User: What is the target?

Reply: It is a bacterial enoyl-CoA hydratase, a type of enzyme known for adding water across a double bond in fatty acid breakdown.

User: The target sequence is MGYTALRFEIHGGVATITLNRPSSANAVDLTLAQELYGAALSCESDSSIRTVIITAEGTMFCGGGNLKDFAARGDDLPRHLTEVTAFLHGAIEHFTSMSPPVIAAVQGMAAGAGMSLACACDIVLAARSARFTMAYTALGLSPDGGGTFTLPRLVGHGRALELMLTNRVLSAEEACRLGIVTQVTDDEALLPEAASLAQRFVSGPTAAYGATKRLMLASTHGTLESQLRLEQASIAALAAAPNGREGIQAFSERRAPRFG

The starting design, a 90-residue minibinder, is SDEIFEELEEYFKDSDEETAAFFKFAIKALKEVDEKREKNGKKPLDFDQGLVLIALAMLLFADDDGEDFDDELYEKIMEVLERAFEAFDR

Structure prediction before any mutation:
């Protein structure tokens, strides 16, 4: 309830985070970064939340860092950016590891940290009019928000580097062909499609989704052998848990499972 | 061309009143820069380049408290757009 740069709403197991500074392109400043972090903690700690939608008001999803704010900082900018990124990157760490699936519904341009935020989400839906650009190096800066981690894992090392060095603008359709966007929708269908996908996750096995996400993160720095050990422990633990027992029982009884 | 600037205006039309006024102001500046560059034989602006340049102007000059749309602001926007547009000439 104390949010100013975003709206945070929970309905029927869906948490919707709506970036809500459209007059400044939903730019990431200290306030928005802190509020994203708070919203991420709420989504992670509230067991009634089964999935998360991140979207935005206005014609921009998120234009990246607040450049007017950066220009005003002078010699203090490095300290300021260290603080802003502490909150933004903390939020992203929680979104990537939390049990609820996180859906980005990108209605407009996602630039810089805005593109990095979208890439950090588990599933990206984009309106046909949405556009994507890394933008960082055009300002003499390097990517943040997990961009150098996520983008090459989505599009391959060479393509990711090309996008980061050229900053060329991607249409929603090209972003989809490259693997950044999971699905393109007509502009007016974006939020209905995001809501429809969220409903599938609301009735699904949230703990199994979370375990899957964390195994995927672990795979980036392990060996095949260490990963197989993690998978073994995870599937065995889930099989012993209520949802795993229910899933197997429901199948044997030829009925729909009821996950909690 | 004029078609691209009509498309840019359409893209931003659903902004609130003050933000829409800023976009019209910035698009006017961008059109002037594009015309100046066209007279010097430079490549014409495409829609995606225009979108990035208007977004840049917004990130640098838009204000949550509102804006005075005077000649000084217009000249600052013009200067930024001219310099940023040169990056597309490589």
């Amino acid at each position: 309830m104390g949010y100013t740069a975003l709206r945070f709403e929970i309905h029927g197991g869906v948490a919707t985070i709506t970036l809500n500074r459209p007059s400044s392109a939903n730019a990431v400043d200290l306030t928005l970064a802190q509020e994203l972090y708070g919203a991420a903690l709420s989504c992670e700690s509230d067991s009634s939340i089964r999935t998360v939608i991140i979207t935005a008001e206005g014609t921009m999803f998120c234009g990246g860092g607040n450049l007017k704010d950066f220009a005003a900082r002078g010699d203090d900018l490095p300290r300021h950016l260290t603080e802003v990124t502490a909150f933004l990157h903390g939020a992203i760490e929680h979104f990537t590891s939390m049990s609820p699936p996180v859906i980005a519904a990108v209605q407009g341009m996602a630039a810089g940290a805005g593109m990095s935020l979208a890439c950090a989400c588990d599933i990206v839906l984009a309106a046909r009019s949405a556009r994507f650009t890394m933008a960082y190096t055009a300002l003499g800066l390097s990517p943040d928000g997990g961009g150098t981690f996520t983008l090459p894992r989505l599009v391959g090392h060479g393509r990711a580097l090309e996008l980061m060095l050229t900053n060329r603008v991607l249409s929603a359709e090209e972003a989809c062909r490259l693997g950044i966007v999971t699905q393109v929708t007509d502009d007016e269908a974006l939020l209905p499609e995001a809501a429809s996908l969220a409903q599938r996750f609301v009735s699904g096995p949230t703990a199994a989704y979370g375990a899957t996400k964390r195994l995927m993160l672990a795979s980036t720095h392990g060996t095949l052998e260490s990963q197989l050990r993690l998978e073994q422990a995870s599937i065995a633990a889930l099989a012993a848990a209520p949802n795993g027992r229910e899933g197997i029982q429901a199948f044997s009884e030829r009925r729909a499972p009821r996950f909690g | 061309s004029d078609e691209i600037f009509e498309e840019l205006e359409e893209y931003f039309k659903d902004s609130d009143e003050e933000t829409a006024a800023f976009f019209k102001f910035a698009i006017k500046a961008l059109k002037e820069v594009d015309e100046k560059r066209e007279k010097n034989g430079k490549k014409p602006l495409d829609f995606d380049q225009g979108l990035v340049l208007i977004a840049l102007a917004m990130l640098l000059f838009a204000d949550d408290d509102g804006e005075d749309f005077d000649d000084e602001l217009y000249e600052k926007i013009m200067e930024v757009l001219e310099r940023a547009f040169e990056a597309f000439d490589r």

Where does it sit?

Reply: Mostly on target loops, including P22 to A25, T59 and M60, and G63. Strand residues M109 and R131 and helical residues L67 and K68 also line the site, and the binder's third helix makes most of the contacts. Everything described here, structures and outcomes alike, is a computed prediction and may not match real binding.

User: What happens with Y11F, A55F, L59I and D63H together? Binder Y11 hydrogen-bonds to the backbone of target S129, and A55 lies against target M60. L59 meets target A25, G63, L67 and the K68 backbone, while D63 forms a salt bridge with K68.

Reply: This variant ranks far worse than the start, and the model cannot place it reliably. Losing a hydroxyl and a negative charge, or crowding M60 with a ring, could each be responsible.

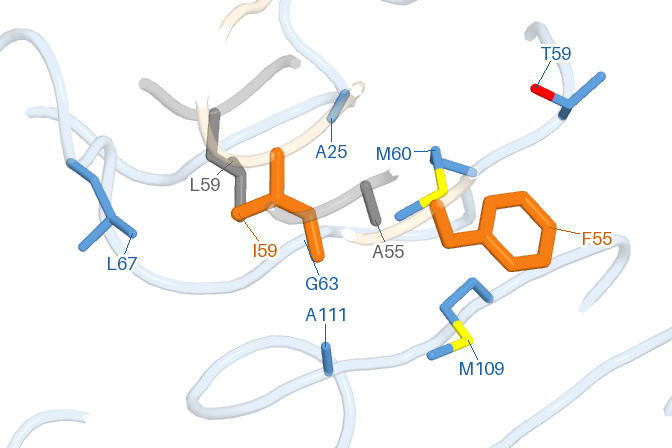
Binder L59I and A55F near target A25, M60, G63 and L67, with old side chains gray, new ones orange and target residues blue. These views use one predicted model apiece and draw its polar contacts as dashes; the text counts only contacts that most of the models share.

User: And L56Y, L59M, L60F and D63N? Besides the contacts of L59 and D63, this involves binder L56, which grazes target L67, and L60, which rests on it.

Reply: The variant is predicted to bind worse. Y56 brushes target A135 and A138, M59 loses A25, and F60 stays on L67. Uncharged N63 cannot keep the salt bridge to K68, a plausible cost, though the mutations are not separated.

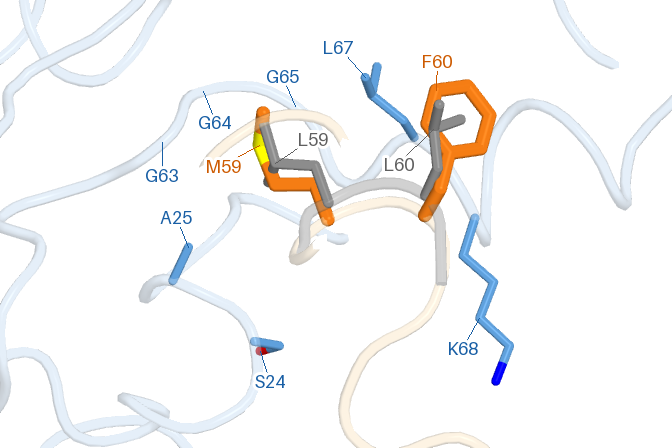
Binder L59M and L60F near target G63, L67 and K68.

User: What about F12Y with M58E? Binder F12 touches target T59, and M58 lies along target S23, S24 and A25.

Reply: The pair is predicted to be strongly deleterious, with no dependable placement. Burying a charge where methionine fitted may be costly, but the added hydroxyl at 12 could also matter.

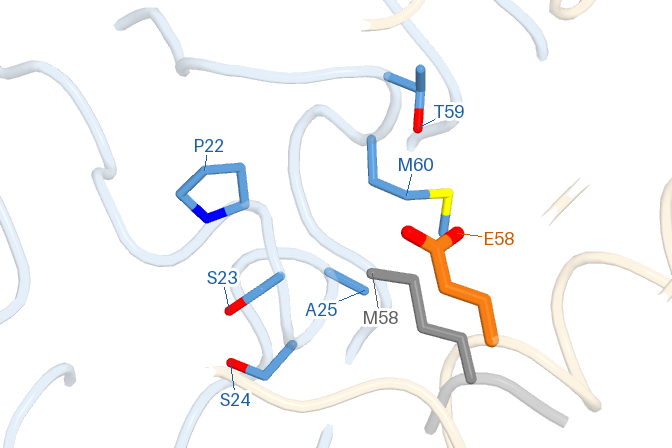
Binder M58E beside target P22, S23, S24 and A25.

User: Suppose Y11E and M58L replace the binder's tyrosine at target S129 and its methionine on the S23 loop?

Reply: By the model, this is far less likely to bind, and its position is uncertain. Glutamate lacks the ring and hydroxyl of tyrosine, and leucine is shorter and more branched than methionine. Either might spoil the fit.

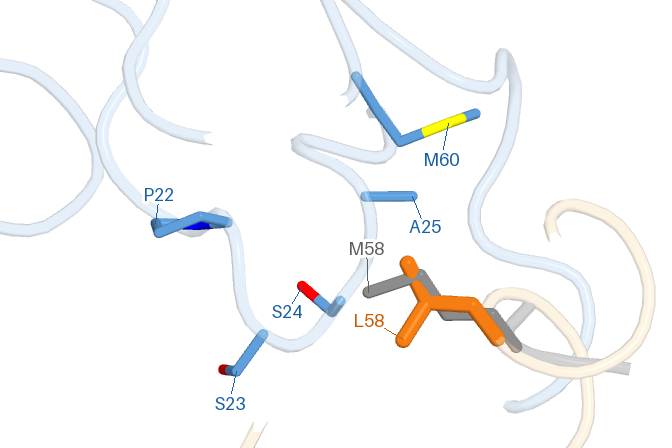
Binder M58L beside target S23, S24, A25 and M60.

User: How does A55T do alone, at the third-helix position facing target M60?

Reply: It ranks better and becomes the running best. T55 keeps that contact, and binder F12, F23 and M58 now reach M60 too. A modestly larger side chain seems to help the binder close around this exposed methionine.

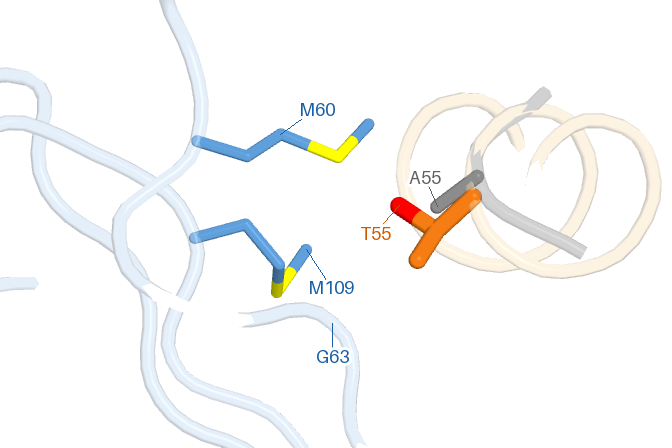
Binder A55T near target M60, G63 and M109.

User: On that background, what does L60A do to the binder leucine resting on target L67?

Reply: It is predicted to be deleterious and is dropped. The alanine only skims L67 and K68, so the likely cost is lost hydrophobic cover over L67.

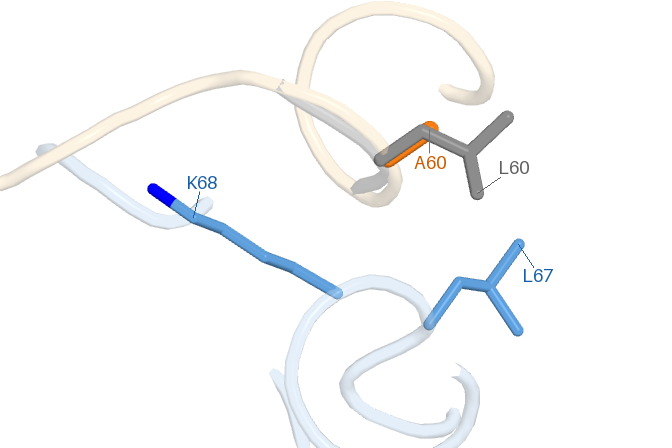
Binder L60A beside target L67 and K68.

User: Next come F12V, F23Y, L59T and A62G. Both binder phenylalanines touch target M60, L59 meets target G63 and the backbone of L67 and K68, and A62 lightly touches S23 and K68.

Reply: The combination is predicted to bind better, and all four carry forward. T59 keeps the backbone hydrogen bonds and adds target A27. Y23 stays on M60, V12 withdraws from it, and G62 remains marginal. Binder L51 and I54 gain M60 and Y11 gains target T59, while M58 leaves M60 and D63 loses its salt bridge. Smaller side chains may let the helix settle differently, but no single mutation can take the credit.

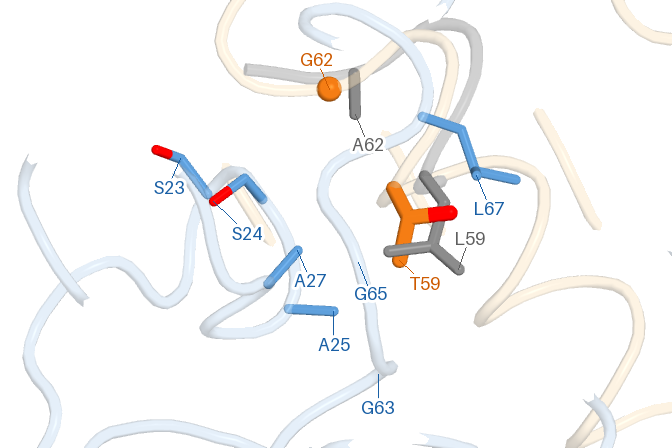
Binder L59T and A62G near target S23, A27, G63 and L67.

User: What of T55P with T59L? Binder T55 sits on target M60 and M109, and binder T59 on A27, G63 and the nearby backbone.

Reply: This ranks far below the running best, without a credible docked arrangement. Proline removes a backbone hydrogen-bond donor and may distort the main contact helix. Leucine is accommodated at 59 in the start, so proline is the likelier suspect.

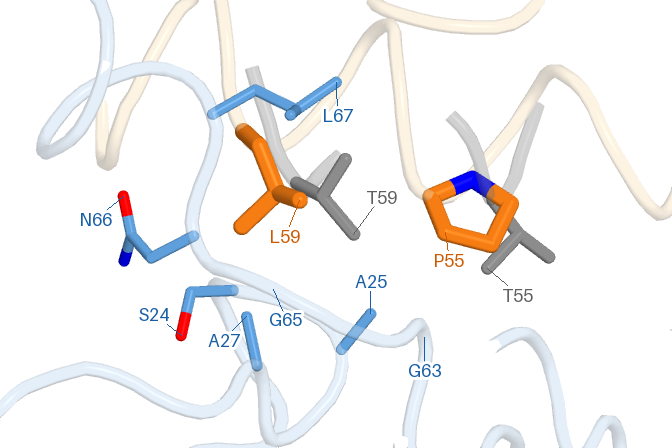
Binder T59L and T55P near target A27, G63 and L67.

User: And M58T with D64Y? Binder M58 covers target S23 to A25, and D64 now pairs with target K68.

Reply: The effect is predicted to be neutral, so the running best stays. T58 keeps S24 and A25, but Y64 finds no lasting partner. Binder Y23 gains target T59, while I54 and T55 lose M60. The salt bridge appears dispensable here.

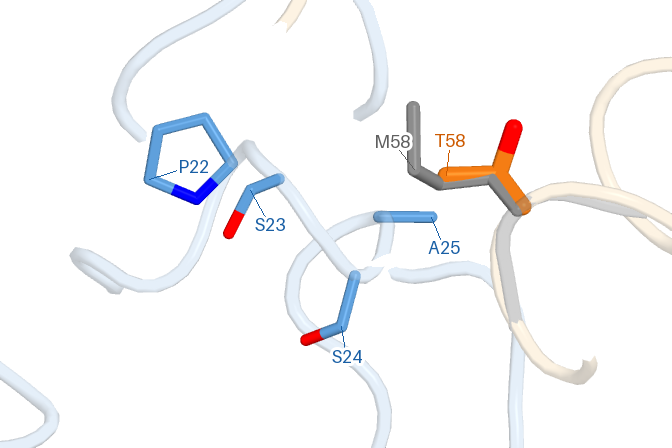
Binder M58T beside target S23, S24 and A25.

User: Does E17G matter? That glutamate, in the binder's second helix, has no stable contact with the target.

Reply: The variant ranks about the same and is not kept. Glycine makes no contact either, as suits a position outside the interface.

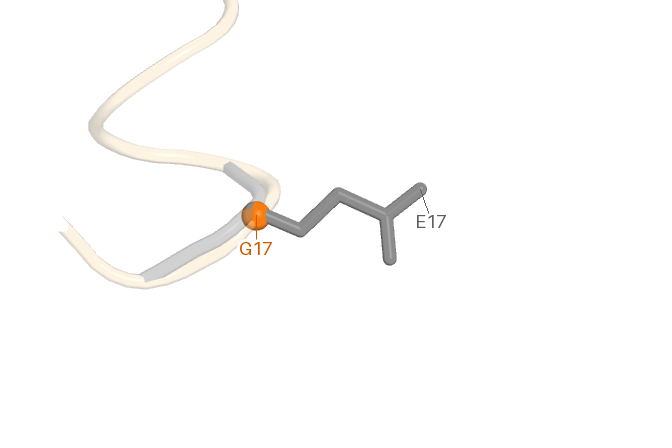
Binder E17G, with no target residue near enough to draw.

User: What about L60A with V80F? Binder L60 lies on target L67, whereas V80, in the fourth helix, has no regular target contact.

Reply: By the model, this variant is more likely to bind, and it becomes the running best. Both A60 and F80 touch L67. Further along the fourth helix, A87 meets target A138, and F88 meets A135 and A138. Since L60A alone ranks worse on an earlier background, the ring plausibly fills the space leucine vacates and brings this helix into play. V80F is not tested alone, however.

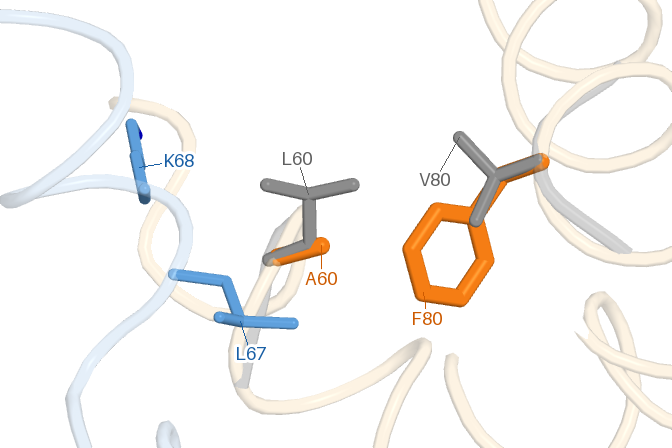
Binder L60A and V80F near target L67 and K68.

User: How about V52A and F88Y? Binder V52 contacts target M109 and V169, and F88 contacts A135, A138 and N167.

Reply: Predicted binding is essentially unchanged, and neither is adopted. A52 makes only glancing contacts. Y88 keeps N167 and trades the alanines for V169 and a hydrogen bond to target T133, while the binder's G62 backbone bonds to K68. Gains and losses may cancel.

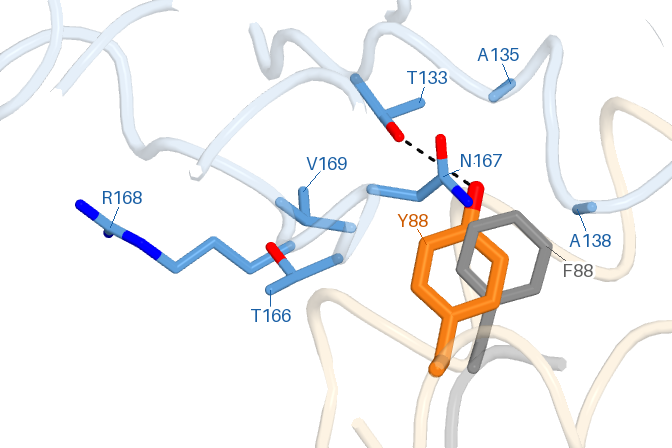
Binder F88Y among target T133, A135, A138, N167 and V169.

User: And R83S, at a fourth-helix position with no persistent target contact?

Reply: It is predicted to be neutral and is left out. Serine also stays clear of the target, and a new contact between binder V52 and target T133 brings no evident benefit.

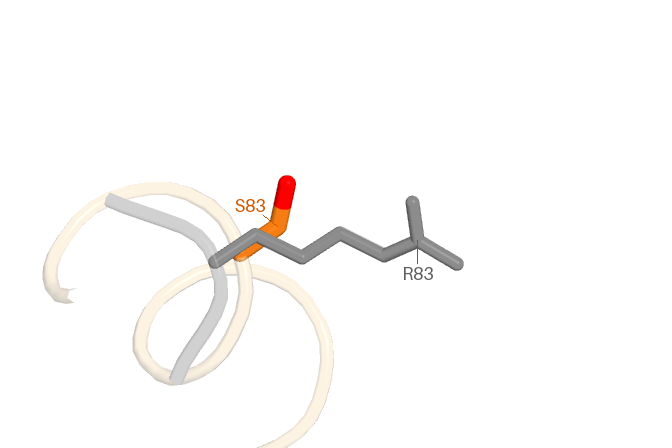
Binder R83S, with no target residue within drawing range.

User: What if S15A accompanies F88Y? Binder S15 hydrogen-bonds to target T59, and F88 lies against A135, A138 and N167.

Reply: The variant ranks level with the running best, which stands. A15 loses the hydrogen bond, and Y88 again bonds to T133 and touches N167 and V169. The bond from S15 seems inessential, at least with tyrosine at 88.

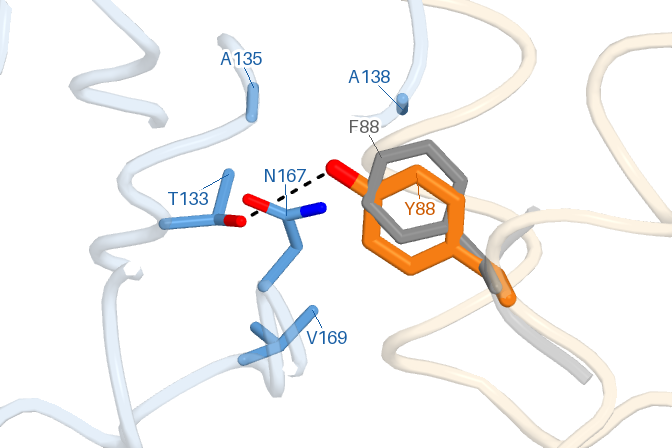
Binder F88Y near target T133, N167 and V169.

User: Now T19R and T59I. Binder T19 just reaches target P22 and S23, and binder T59 touches A27 and G63 while bonding to the L67 and K68 backbone.

Reply: This pair is predicted to bind much worse. R19 leans on P22 and S23, and I59 adds contact with N66 and L67, but the backbone hydrogen bonds disappear. Binder T55 loses M109, F80 loses L67 and F88 loses A135. Either larger side chain could be levering the binder out of position.

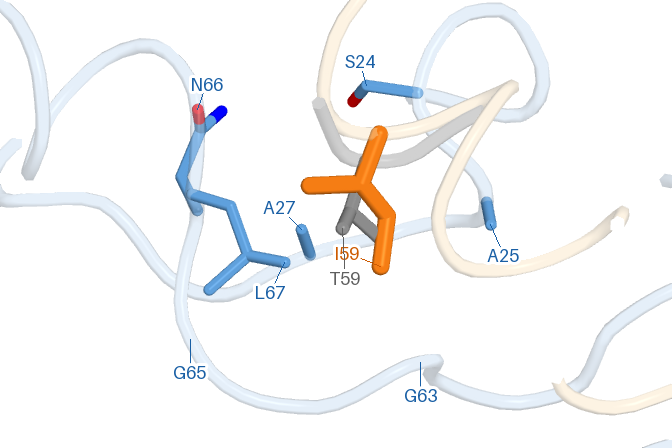
Binder T59I near target A27, G63, N66 and L67.

User: What does V52A do by itself, shortening the valine on target M109 and V169?

Reply: It is predicted to be neutral and is not retained. A52 only brushes M109, T133 and V169, while binder F88 picks up T133 and V169, perhaps compensating.

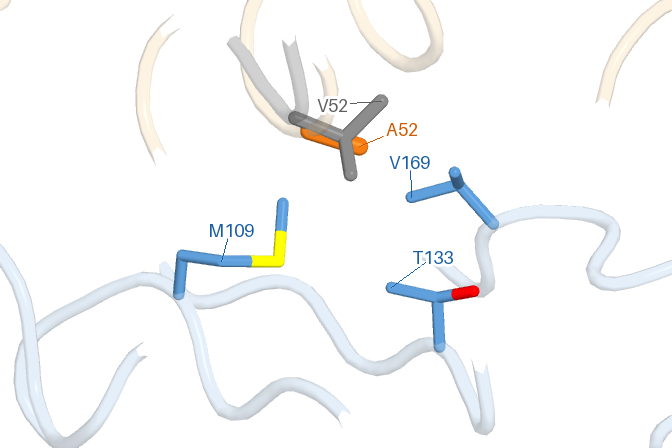
Binder V52A beside target M109, T133 and V169.

User: And T59F with A60M? Binder T59 sits against target A27 and G63 with its backbone bonded to the target's, and A60 touches L67.

Reply: The variant ranks far worse, and the model finds no convincing placement. A ring may not fit against the glycine-rich target loop, and methionine may compete with binder F80 for room.

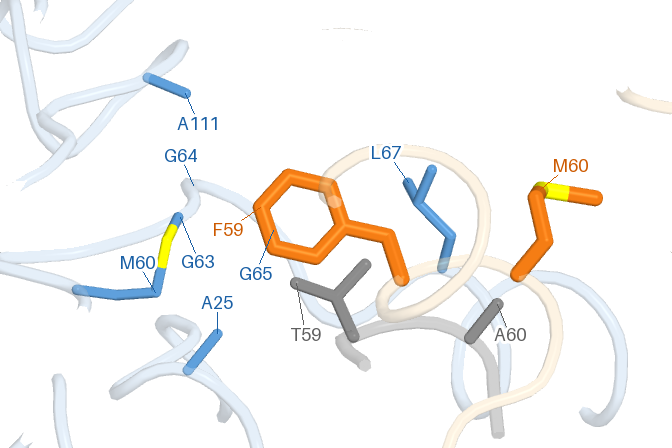
Binder T59F and A60M near target G63, G64, G65 and L67.

User: Which design is best overall?

Reply: The one carrying F12V, F23Y, A55T, L59T, L60A, A62G and V80F. It ranks far better than the start, with a confidently predicted interface.

Its sequence is SDEIFEELEEYVKDSDEETAAFYKFAIKALKEVDEKREKNGKKPLDFDQGLVLITLAMTAFGDDDGEDFDDELYEKIMEFLERAFEAFDR

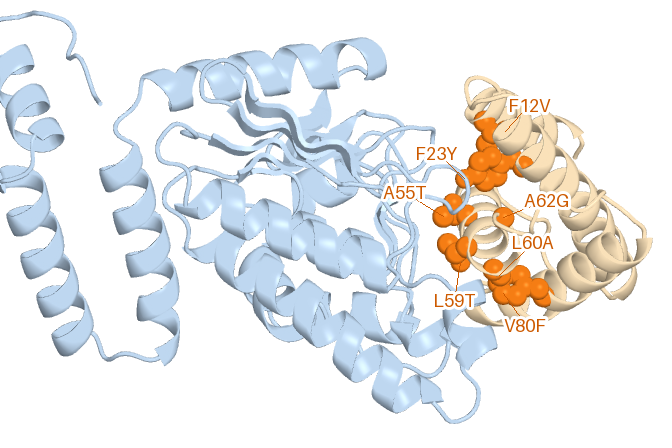
The final complex, with the target pale blue, the binder pale orange and side chains that differ from the start as orange spheres.

User: So what does this target want from a binder?

Reply: The predictions favor a close, largely hydrophobic surround for target M60, supplied by binder Y23, L51, I54 and T55. Threonine over alanine at 55 is the one gain traced to a single mutation. They also favor covering target L67, with leucine at 60 or, better, alanine at 60 plus phenylalanine at 80. Binder 59 appears to suit a compact threonine, with its backbone bonded to target L67 and K68, although that position never changes alone.

Around this core, binder Y11 bonds to target S129, D48 pairs with R131, and D63 and D64 engage S23 and K68. An uncharged methionine or threonine at 58 lies along the S24 loop, and an aromatic ring at 88 reaches N167. Positions 15, 17, 52, 64 and 83 tolerate the changes tried.

The predictions argue against leaving L67 uncovered. With less certainty, since these mutations come in groups, they also disfavor proline or a large ring at 55, a charge at 58, bulk at 59 in the final arrangement, and replacing Y11.